The site on this VRR-NUC domain-containing protein posed a problem of mixed chemistry. A binder had to accommodate a helix on which acidic and basic side chains lay among leucines and a tyrosine, together with a polar loop and a partly nonpolar stretch of strand. The binder was an antibody Fv, and replacements were made in the best design so far, called the baseline. All structures and effects on binding were computed predictions, and none was measured.

Target sequence: MSESKLQKKILDWLKENGCWVFKTVVCNRSGIPDVIGCTPKGRLFGIEVKYGSNKASQLQEYNLREIAKRGGIAILAYDLETVKKEISNE

Starting Fv: VH: EVQLVESGGGLVQPGGSLRLSCVASGFTSDDADYNWVRQAPGKGLEWLSYINDLIGVIYYADSVKGRFTISRDNAKNSMYLQMNSLRAEDTAVYYCVRIDPYDFGDPDSEMEVSWGQGTLVTVSS VL: DIVMTQSPLSLPVTPGEPASISCRSSQSLLSDGNNELDWYLQKPGQSPQLLIYLASNRASGVPDRFSGSGSGTDFTLKISRVEAEDVGVYYCMQSRNLPTFGQGTRLEIK

Folding the sequences together gives this model.
């Protein structure tokens, strides 16, 4: 419940700040980041949204690592401020 | 192969501080998770902390949160555990643990876990 | 925290006989189709070593007499024929959330 509200705040902020972004719903691969998009400068990002003390699964971490290895922005986000920092600091 | 060498253990009074170091060698990938795990004398294993710089993730067990800080220096292939406000119950052998994670994109992948030899921390008056 | 409960805590076995160790978690360890449970062995005087990861995968160099099974909250480590070198303390560990270990099962030759 709180995780989905945080996800919506993140999506809204990204759209308001010039990102092309979408929420993943059903993919042919498991553990894909909840939010996928591209910054105004053309950098791919993947954001796994977590709330409270919930840890990312090994598969979720794997997918984030694969984005980061290729120069994308990989974020494990427990709040909107982390997303703002990582996207703005790109 | 992968080798981890811990150092910095010793005797310290309650309320004191100590910094543990772990130097890694023999690995081929910077994509690894580093952990601290401790074992009190005659007791079981307790996970303490985790760090992965590639995705910017740090976790702590509740028992040490706010007192211990994990960090890395990739230029020196080193990991650290800064331990503050030490208590008698922190007496243990402390292990550095490197996890080379399973590659879900490679059907021949294997997860590998390397442990150091451990360094003894004794918190006593 | 997810509580891990091992049974038995002490396991005397005769060489050549099978052994079985149970591990139960307070919450499901299934996440994105994977059970995030590992088994470790700590031989006397040594650091722990990985035996099984993701519930059922043997780590490199681990003999095929070791097998892991289970899903959700109930997991089992089996040794088909115990050898003298298998003595030590066996731990299950979950990584579904902040990692926690079971209490350990001490395997001894009877």

Binder residues are marked HC (heavy chain) or LC (light chain), and unmarked residues belong to the target. Numbering is sequential along each chain and follows no antibody scheme. In the starting model, CDR-H2 lay against the helix and the neighbouring Leu76 and Tyr78, while HC Phe104 of CDR-H3 rested on Gln58, Leu59 and Tyr62. The light chain met the polar loop and the start of the helix.

HC Asp33→Gln in CDR-H1, combined with LC Ser31→Gln in CDR-L1, left predicted affinity essentially unchanged. The aspartate had sat close to the like charge of Glu61, which the neutral glutamine only grazed. LC Gln31 made fuller contact with Ser57 than the serine had. Relieving an apparent repulsion and adding some packing thus brought no net benefit, and the starting design remained the baseline.

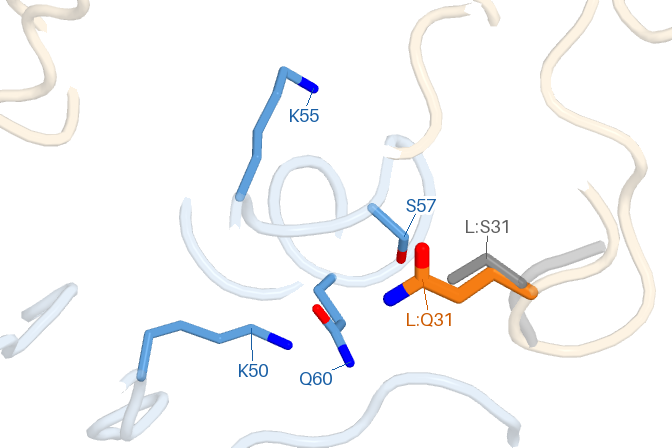
LC Ser31→Gln is shown with the old side chain in gray, the new one in orange, and target Lys50, Lys55, Ser57 and Gln60 in blue. These views use one predicted model apiece and draw its polar contacts as dashes; the text goes by what most predictions agree on, which may be fewer bonds.

HC Tyr59→His in CDR-H2, together with LC Ser31→Ala, was predicted to strengthen binding. The tyrosine had lain against Lys55 and hydrogen-bonded to Tyr78, whereas the histidine packed directly against Tyr78. LC residue 31 had only marginal contact with Ser57 before and after. The smaller ring may have fitted better beside Tyr78, although its effect was not separated from that of the alanine. Both replacements entered the baseline.

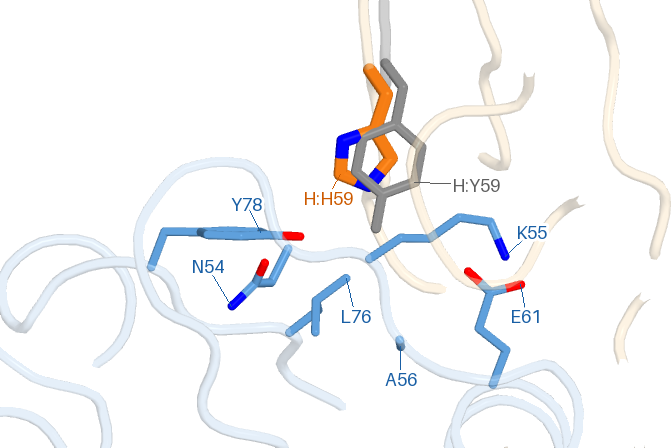
HC Tyr59→His is shown with target Lys55, Leu76 and Tyr78.

With HC Ile55→Phe alone, also in CDR-H2, predicted affinity rose. The isoleucine had touched Glu61, Leu64 and Arg65, all on the helix. The phenylalanine kept Glu61 and Leu64 and, in place of Arg65, reached Ala74 and Leu76 on the strand. The larger ring probably covered the nonpolar surface between helix and strand more completely, and HC Val57 also gained contact with Tyr78. The replacement was carried forward despite the loss of the salt bridge from HC Asp31 to Lys69 and the hydrogen bond from HC Tyr50 to Glu61.

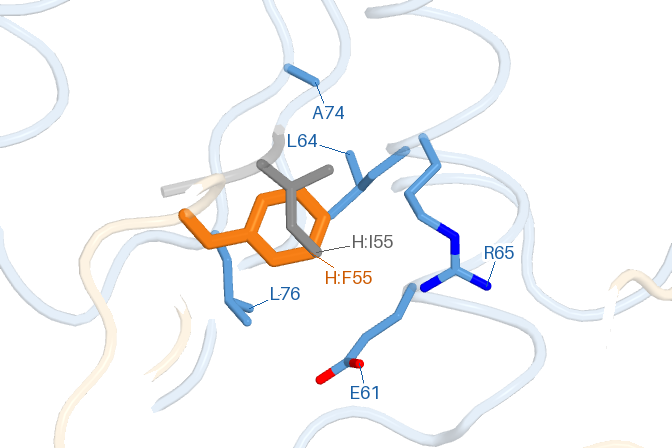
HC Ile55→Phe is shown among target Glu61, Leu64, Arg65, Ala74 and Leu76.

A design pairing HC Asp103→Glu in CDR-H3 with LC Asp32→Ser in CDR-L1 was predicted to weaken binding. HC Asp103 had only brushed Tyr62. The longer glutamate formed a salt bridge with Lys69 but also approached the negative charge of Glu66. LC Ser32 preserved the aspartate's hydrogen bond to Ser57 and its contact with Leu59. Repulsion from Glu66 or removal of the light-chain carboxylate could have been responsible, and neither replacement was kept.

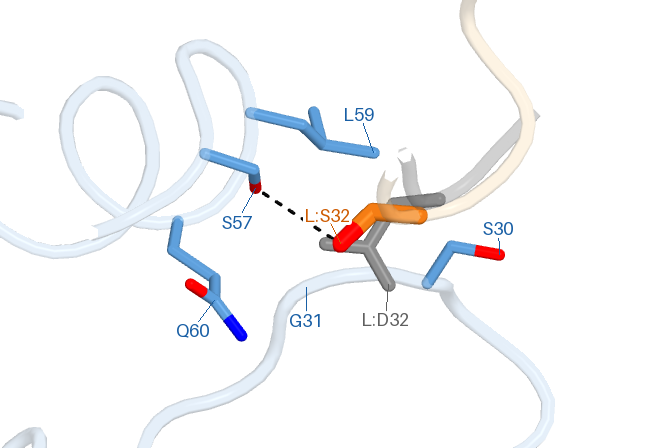
LC Asp32→Ser is shown near target Ser57, Leu59 and Gln60.

LC Leu98→Pro in CDR-L3 lowered predicted affinity. Either residue lay against Ser53, but with proline the backbone hydrogen bond between nearby LC Ser95 and Lys55 disappeared. Proline restricts the main chain and lacks an amide hydrogen, so it may have disturbed the fit of CDR-L3 along the target loop. A new contact between LC Asp32 and Gly31 did not compensate, and the leucine stayed.

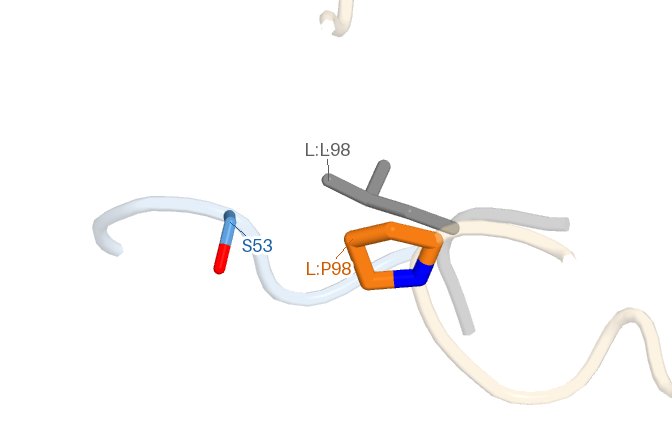
LC Leu98→Pro is shown beside target Ser53.

When the reversion HC His59→Tyr was combined with LC Asn97→Asp in CDR-L3, predicted affinity fell. In this baseline the histidine touched Ser53 and both packed against and hydrogen-bonded to Tyr78; the tyrosine retained only the Tyr78 interactions. LC Asn97 had hydrogen-bonded to the Lys55 backbone, whereas the aspartate hardly engaged the loop. Loss of the amide donor was a plausible cause, though the reversion may also have contributed. The baseline was unchanged.

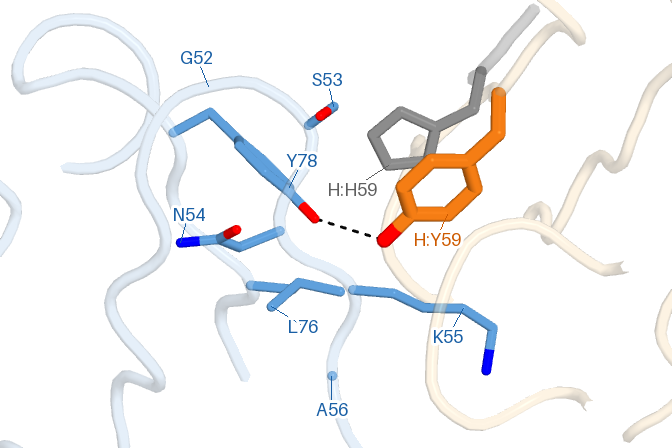
HC His59→Tyr is shown with target Ser53, Lys55, Leu76 and Tyr78.

HC Tyr102→Ile and HC Gly105→Ser in CDR-H3, made with LC Pro99→Asn in CDR-L3, were predicted to strengthen binding. HC Tyr102 had only skimmed the helix, while the isoleucine's backbone hydrogen-bonded to Arg65. HC Ser105 kept the glycine's backbone bond to Tyr62. LC Asn99 hydrogen-bonded to Lys55, where the proline had made no lasting target contact.

The surrounding network also changed. LC Arg96 now paired with the Lys55 backbone, although it came near the like charge of Lys50. LC Ser95 lost its bonds to Lys55 and Gln58, and LC Asn97 its bond to Lys55. Removing the proline may have let CDR-L3 settle differently, but no single replacement could be credited. All three joined the baseline.

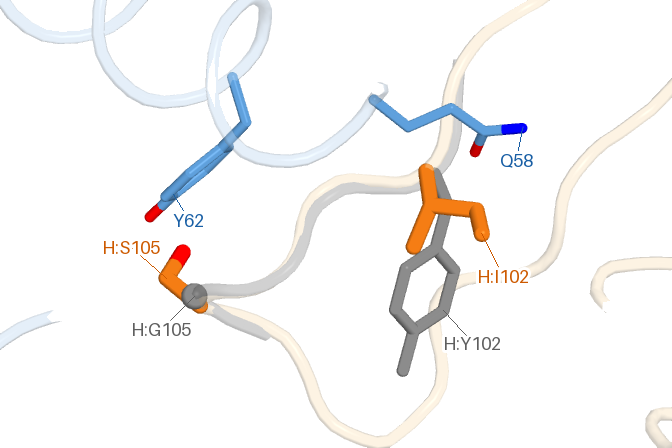
HC Tyr102→Ile and HC Gly105→Ser are shown with target Gln58 and Tyr62.

The combination of HC Ile102→Asp, HC Ser105→Leu and LC Asn97→Leu caused a large fall in predicted affinity. HC Asp102 maintained the backbone bond to Arg65. HC Leu105, however, lay against Tyr62 without the backbone hydrogen bond, and LC Leu97 touched Ser53 and Asn54 without the bond that the asparagine now made to Asn54. Nonpolar contact appeared to be a poor substitute for these polar interactions, although a cost from the added charge could not be excluded. The design was discarded.

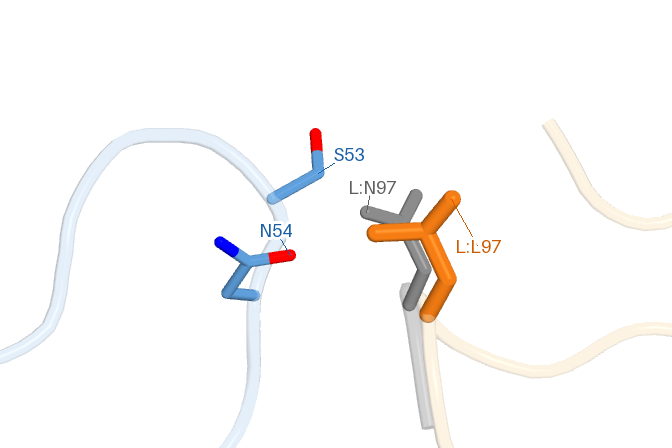
LC Asn97→Leu is shown beside target Ser53 and Asn54.

HC Pro101→Met in CDR-H3 was predicted to weaken binding. The proline had rested against Arg65, and the methionine contacted Glu61 instead. A flexible side chain may have sacrificed both the fit against Arg65 and the loop restraint that proline provides. An added hydrogen bond from HC Ser105 to Tyr62 did not offset the change, and the proline was retained.

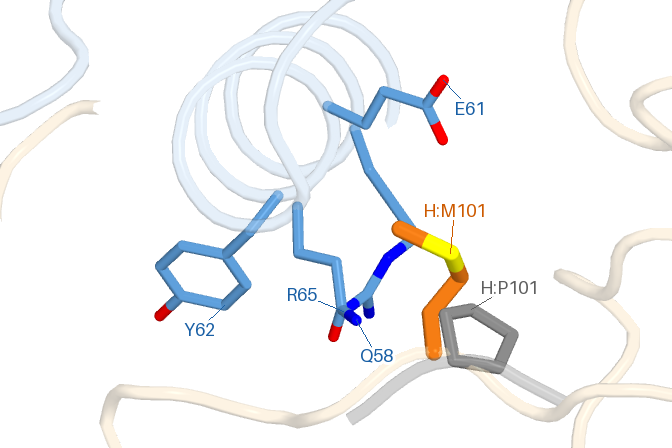
HC Pro101→Met is shown with target Gln58, Glu61, Tyr62 and Arg65.

After LC Arg96→Ser in CDR-L3, predicted affinity held about level. The serine removed the positive charge near Lys50 and gave up a hydrogen bond to the Lys55 backbone, but the main-chain pairing with Lys55 persisted. Either the gain and loss cancelled, or this position acted mostly through its backbone. The baseline kept the arginine.

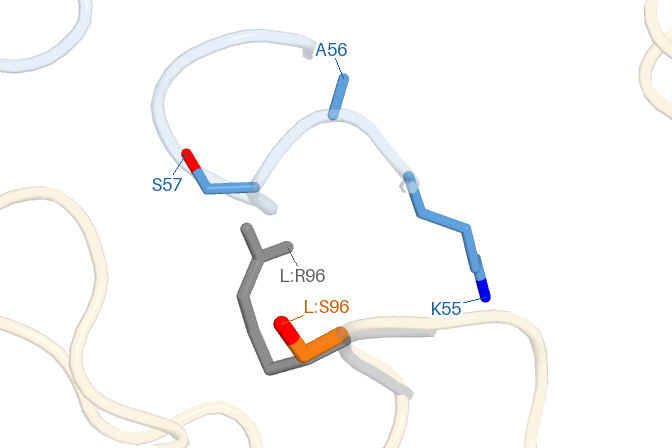
LC Arg96→Ser is shown alongside target Lys55, Ala56 and Ser57.

The reversion HC Phe55→Ile, accompanied by LC Asn34→Leu in CDR-L1, reduced predicted affinity. The isoleucine touched Glu61 but no longer Leu64 or Leu76, and the contact of HC Val57 with Tyr78 and the bond from HC Ile102 to Arg65 were lost. The earlier polar interactions of HC Asp31 and HC Tyr50 returned without rescuing the design. LC residue 34 lost only a glancing contact with Leu59, so removal of the ring was the likelier cause. Neither replacement was adopted.

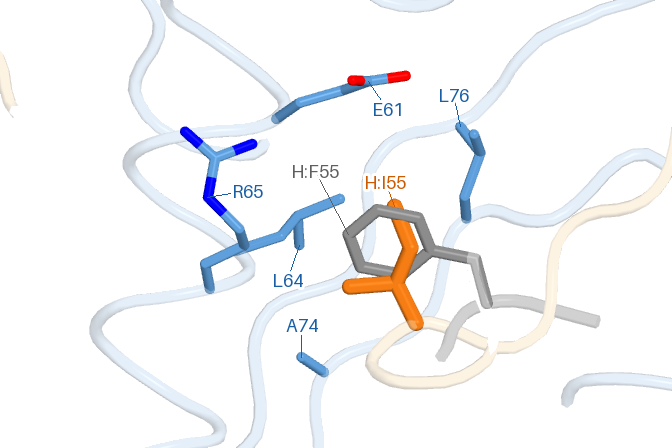
HC Phe55→Ile is shown among target Glu61, Leu64, Arg65, Ala74 and Leu76.

A design carrying HC Phe55→Ile, HC His59→Tyr and LC Asn97→Asp was predicted to weaken binding greatly. The isoleucine contacted the helix but not Leu76. The tyrosine kept the Tyr78 interactions and added contact with Lys55, while the aspartate hydrogen-bonded to Ser53 in place of Asn54. Backbone bonds from HC Ile102 to Arg65 and from LC Leu98 to Ser53 also vanished. The size of the decline probably reflected losses spread over several loops, and the baseline stood.

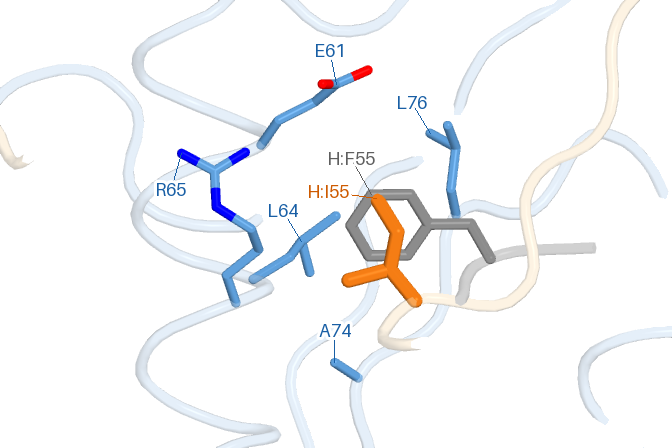
HC Phe55→Ile is shown in this design with target Glu61, Leu64, Arg65 and Leu76.

Made alone, LC Asp32→Leu lowered predicted affinity. The aspartate had hydrogen-bonded to Ser57 and lain against Leu59, whereas the leucine, similar in size but nonpolar, contacted Gln60 instead. This suggested that the start of the helix favored a hydrogen-bonding partner. LC Arg96 also lost a bond to the Lys55 backbone, and the aspartate was kept.

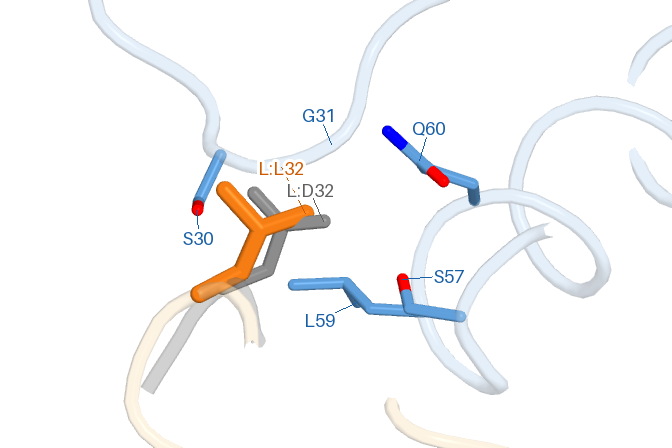
LC Asp32→Leu is shown with target Ser30, Gly31, Ser57, Leu59 and Gln60.

HC Ser105→Leu, this time on its own, was predicted to weaken binding. Packing against Tyr62 again took the place of the backbone hydrogen bond, and HC Ile102 lost its bond to Arg65, although HC Asp103 gained contact with Tyr62. Since glycine and serine had both supported the backbone bond, the bulkier side chain probably displaced the loop. The decline was smaller than in the earlier design containing this leucine, implying that its companions there had added to the cost. The serine remained.

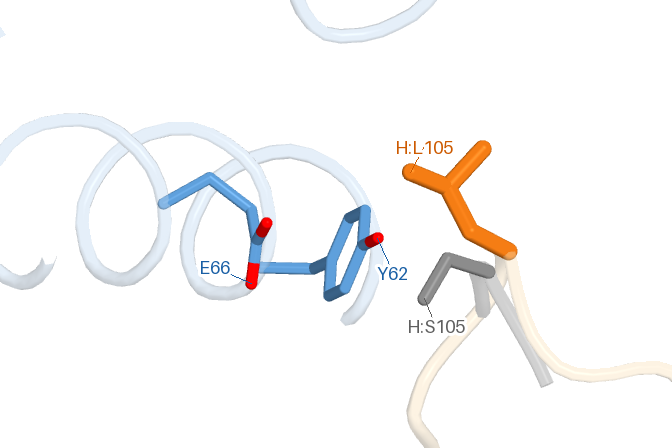
HC Ser105→Leu is shown near target Tyr62 and Glu66.

With HC Phe55→Arg and the CDR-L1 replacements LC Asp32→Gln and LC Glu36→Gln, predicted affinity fell steeply. The arginine abandoned the ring's contacts with Glu61, Leu64 and Leu76, bonding instead to the Ala74 backbone and forming a salt bridge with Glu86. LC Gln32 shifted from Ser57 and Leu59 to Gln60 and the Gly31 backbone. LC Glu36 had packed against Ser57 and Gln58 and hydrogen-bonded to the Gln58 backbone, but the glutamine scarcely reached either. Carboxylates often suit the exposed amide groups at the start of a helix, so neutralizing CDR-L1 may have compounded the loss of nonpolar packing. None of these replacements was kept.

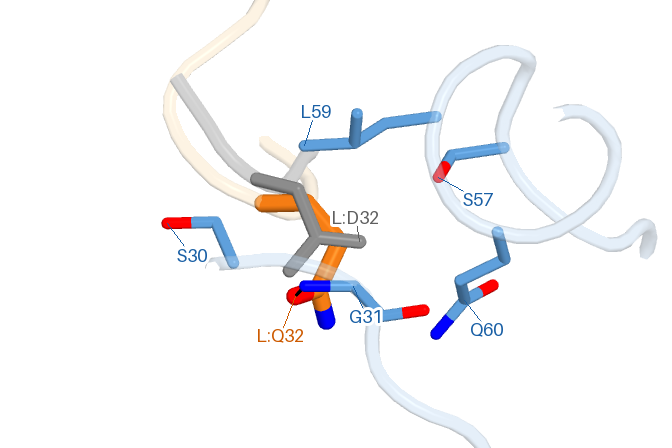
LC Asp32→Gln is shown with target Gly31, Ser57, Leu59 and Gln60.

HC His59→Asn, HC Ser105→Glu and LC Leu98→Tyr together were predicted to weaken binding. The asparagine lost the histidine's hold on Tyr78 and only grazed Ser53. The glutamate formed a salt bridge with Arg29 but, like leucine at this position, touched Tyr62 without the backbone hydrogen bond. LC Tyr98 reproduced the leucine's interactions with Ser53, which pointed to the heavy-chain replacements as the more probable causes. The baseline was left as it was.

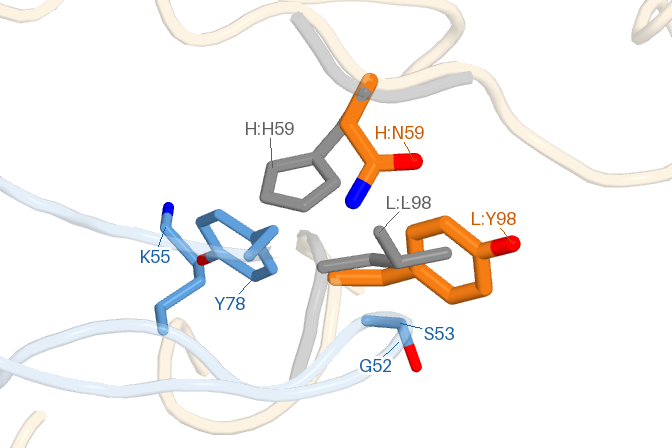
LC Leu98→Tyr and HC His59→Asn are shown with target Gly52, Ser53, Lys55 and Tyr78.

The best design overall carried HC Ile55→Phe, HC Tyr59→His, HC Tyr102→Ile, HC Gly105→Ser, LC Ser31→Ala and LC Pro99→Asn. Its predicted binding was far stronger than that of the starting Fv, and its interface was modelled with confidence.

Its sequence was: VH: EVQLVESGGGLVQPGGSLRLSCVASGFTSDDADYNWVRQAPGKGLEWLSYINDLFGVIHYADSVKGRFTISRDNAKNSMYLQMNSLRAEDTAVYYCVRIDPIDFSDPDSEMEVSWGQGTLVTVSS VL: DIVMTQSPLSLPVTPGEPASISCRSSQSLLADGNNELDWYLQKPGQSPQLLIYLASNRASGVPDRFSGSGSGTDFTLKISRVEAEDVGVYYCMQSRNLNTFGQGTRLEIK

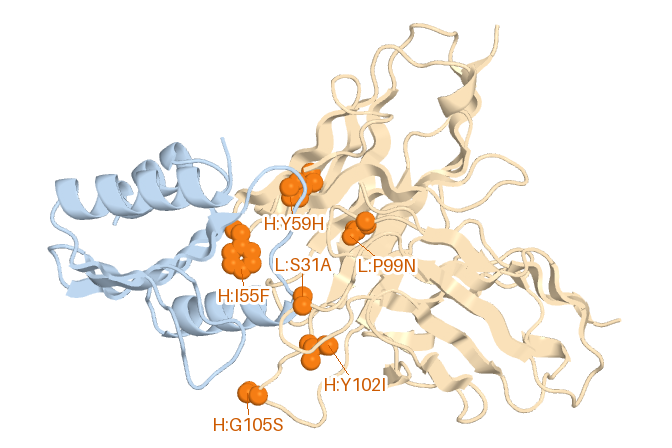
The whole final complex is shown with the target in pale blue, the binder in pale orange, and side chains that differ from the start as orange spheres.

Taken together, the predictions favored a binder that covered the nonpolar patch between helix and strand and met the rest of the site largely with hydrogen bonds. The clearest preference was for an aromatic ring at HC 55, spanning Leu64 and Leu76. Histidine at HC 59 appeared to suit Tyr78, although it was never varied alone. Along the helix, the models favored proline at HC 101 against Arg65 and a small residue at HC 105 that let the backbone reach Tyr62. HC Phe104 supplied packing in both the starting and best designs but was not tested.

On the light chain, the favored arrangement placed acidic hydrogen-bond acceptors at LC 32 and LC 36 beside Ser57 and Gln58. Asparagines at LC 97 and LC 99 faced Asn54 and Lys55, and the backbones of LC 96 and LC 98 paired with the target loop. The evidence for LC 36, LC 97 and LC 99 came only from combined replacements. The predictions argued against isoleucine or arginine at HC 55, bulk at HC 105, proline at LC 98, and leucine in place of the light chain's hydrogen-bonding side chains. They also gave no support to gaining a salt bridge at the edge of the site at the expense of central packing or backbone hydrogen bonds.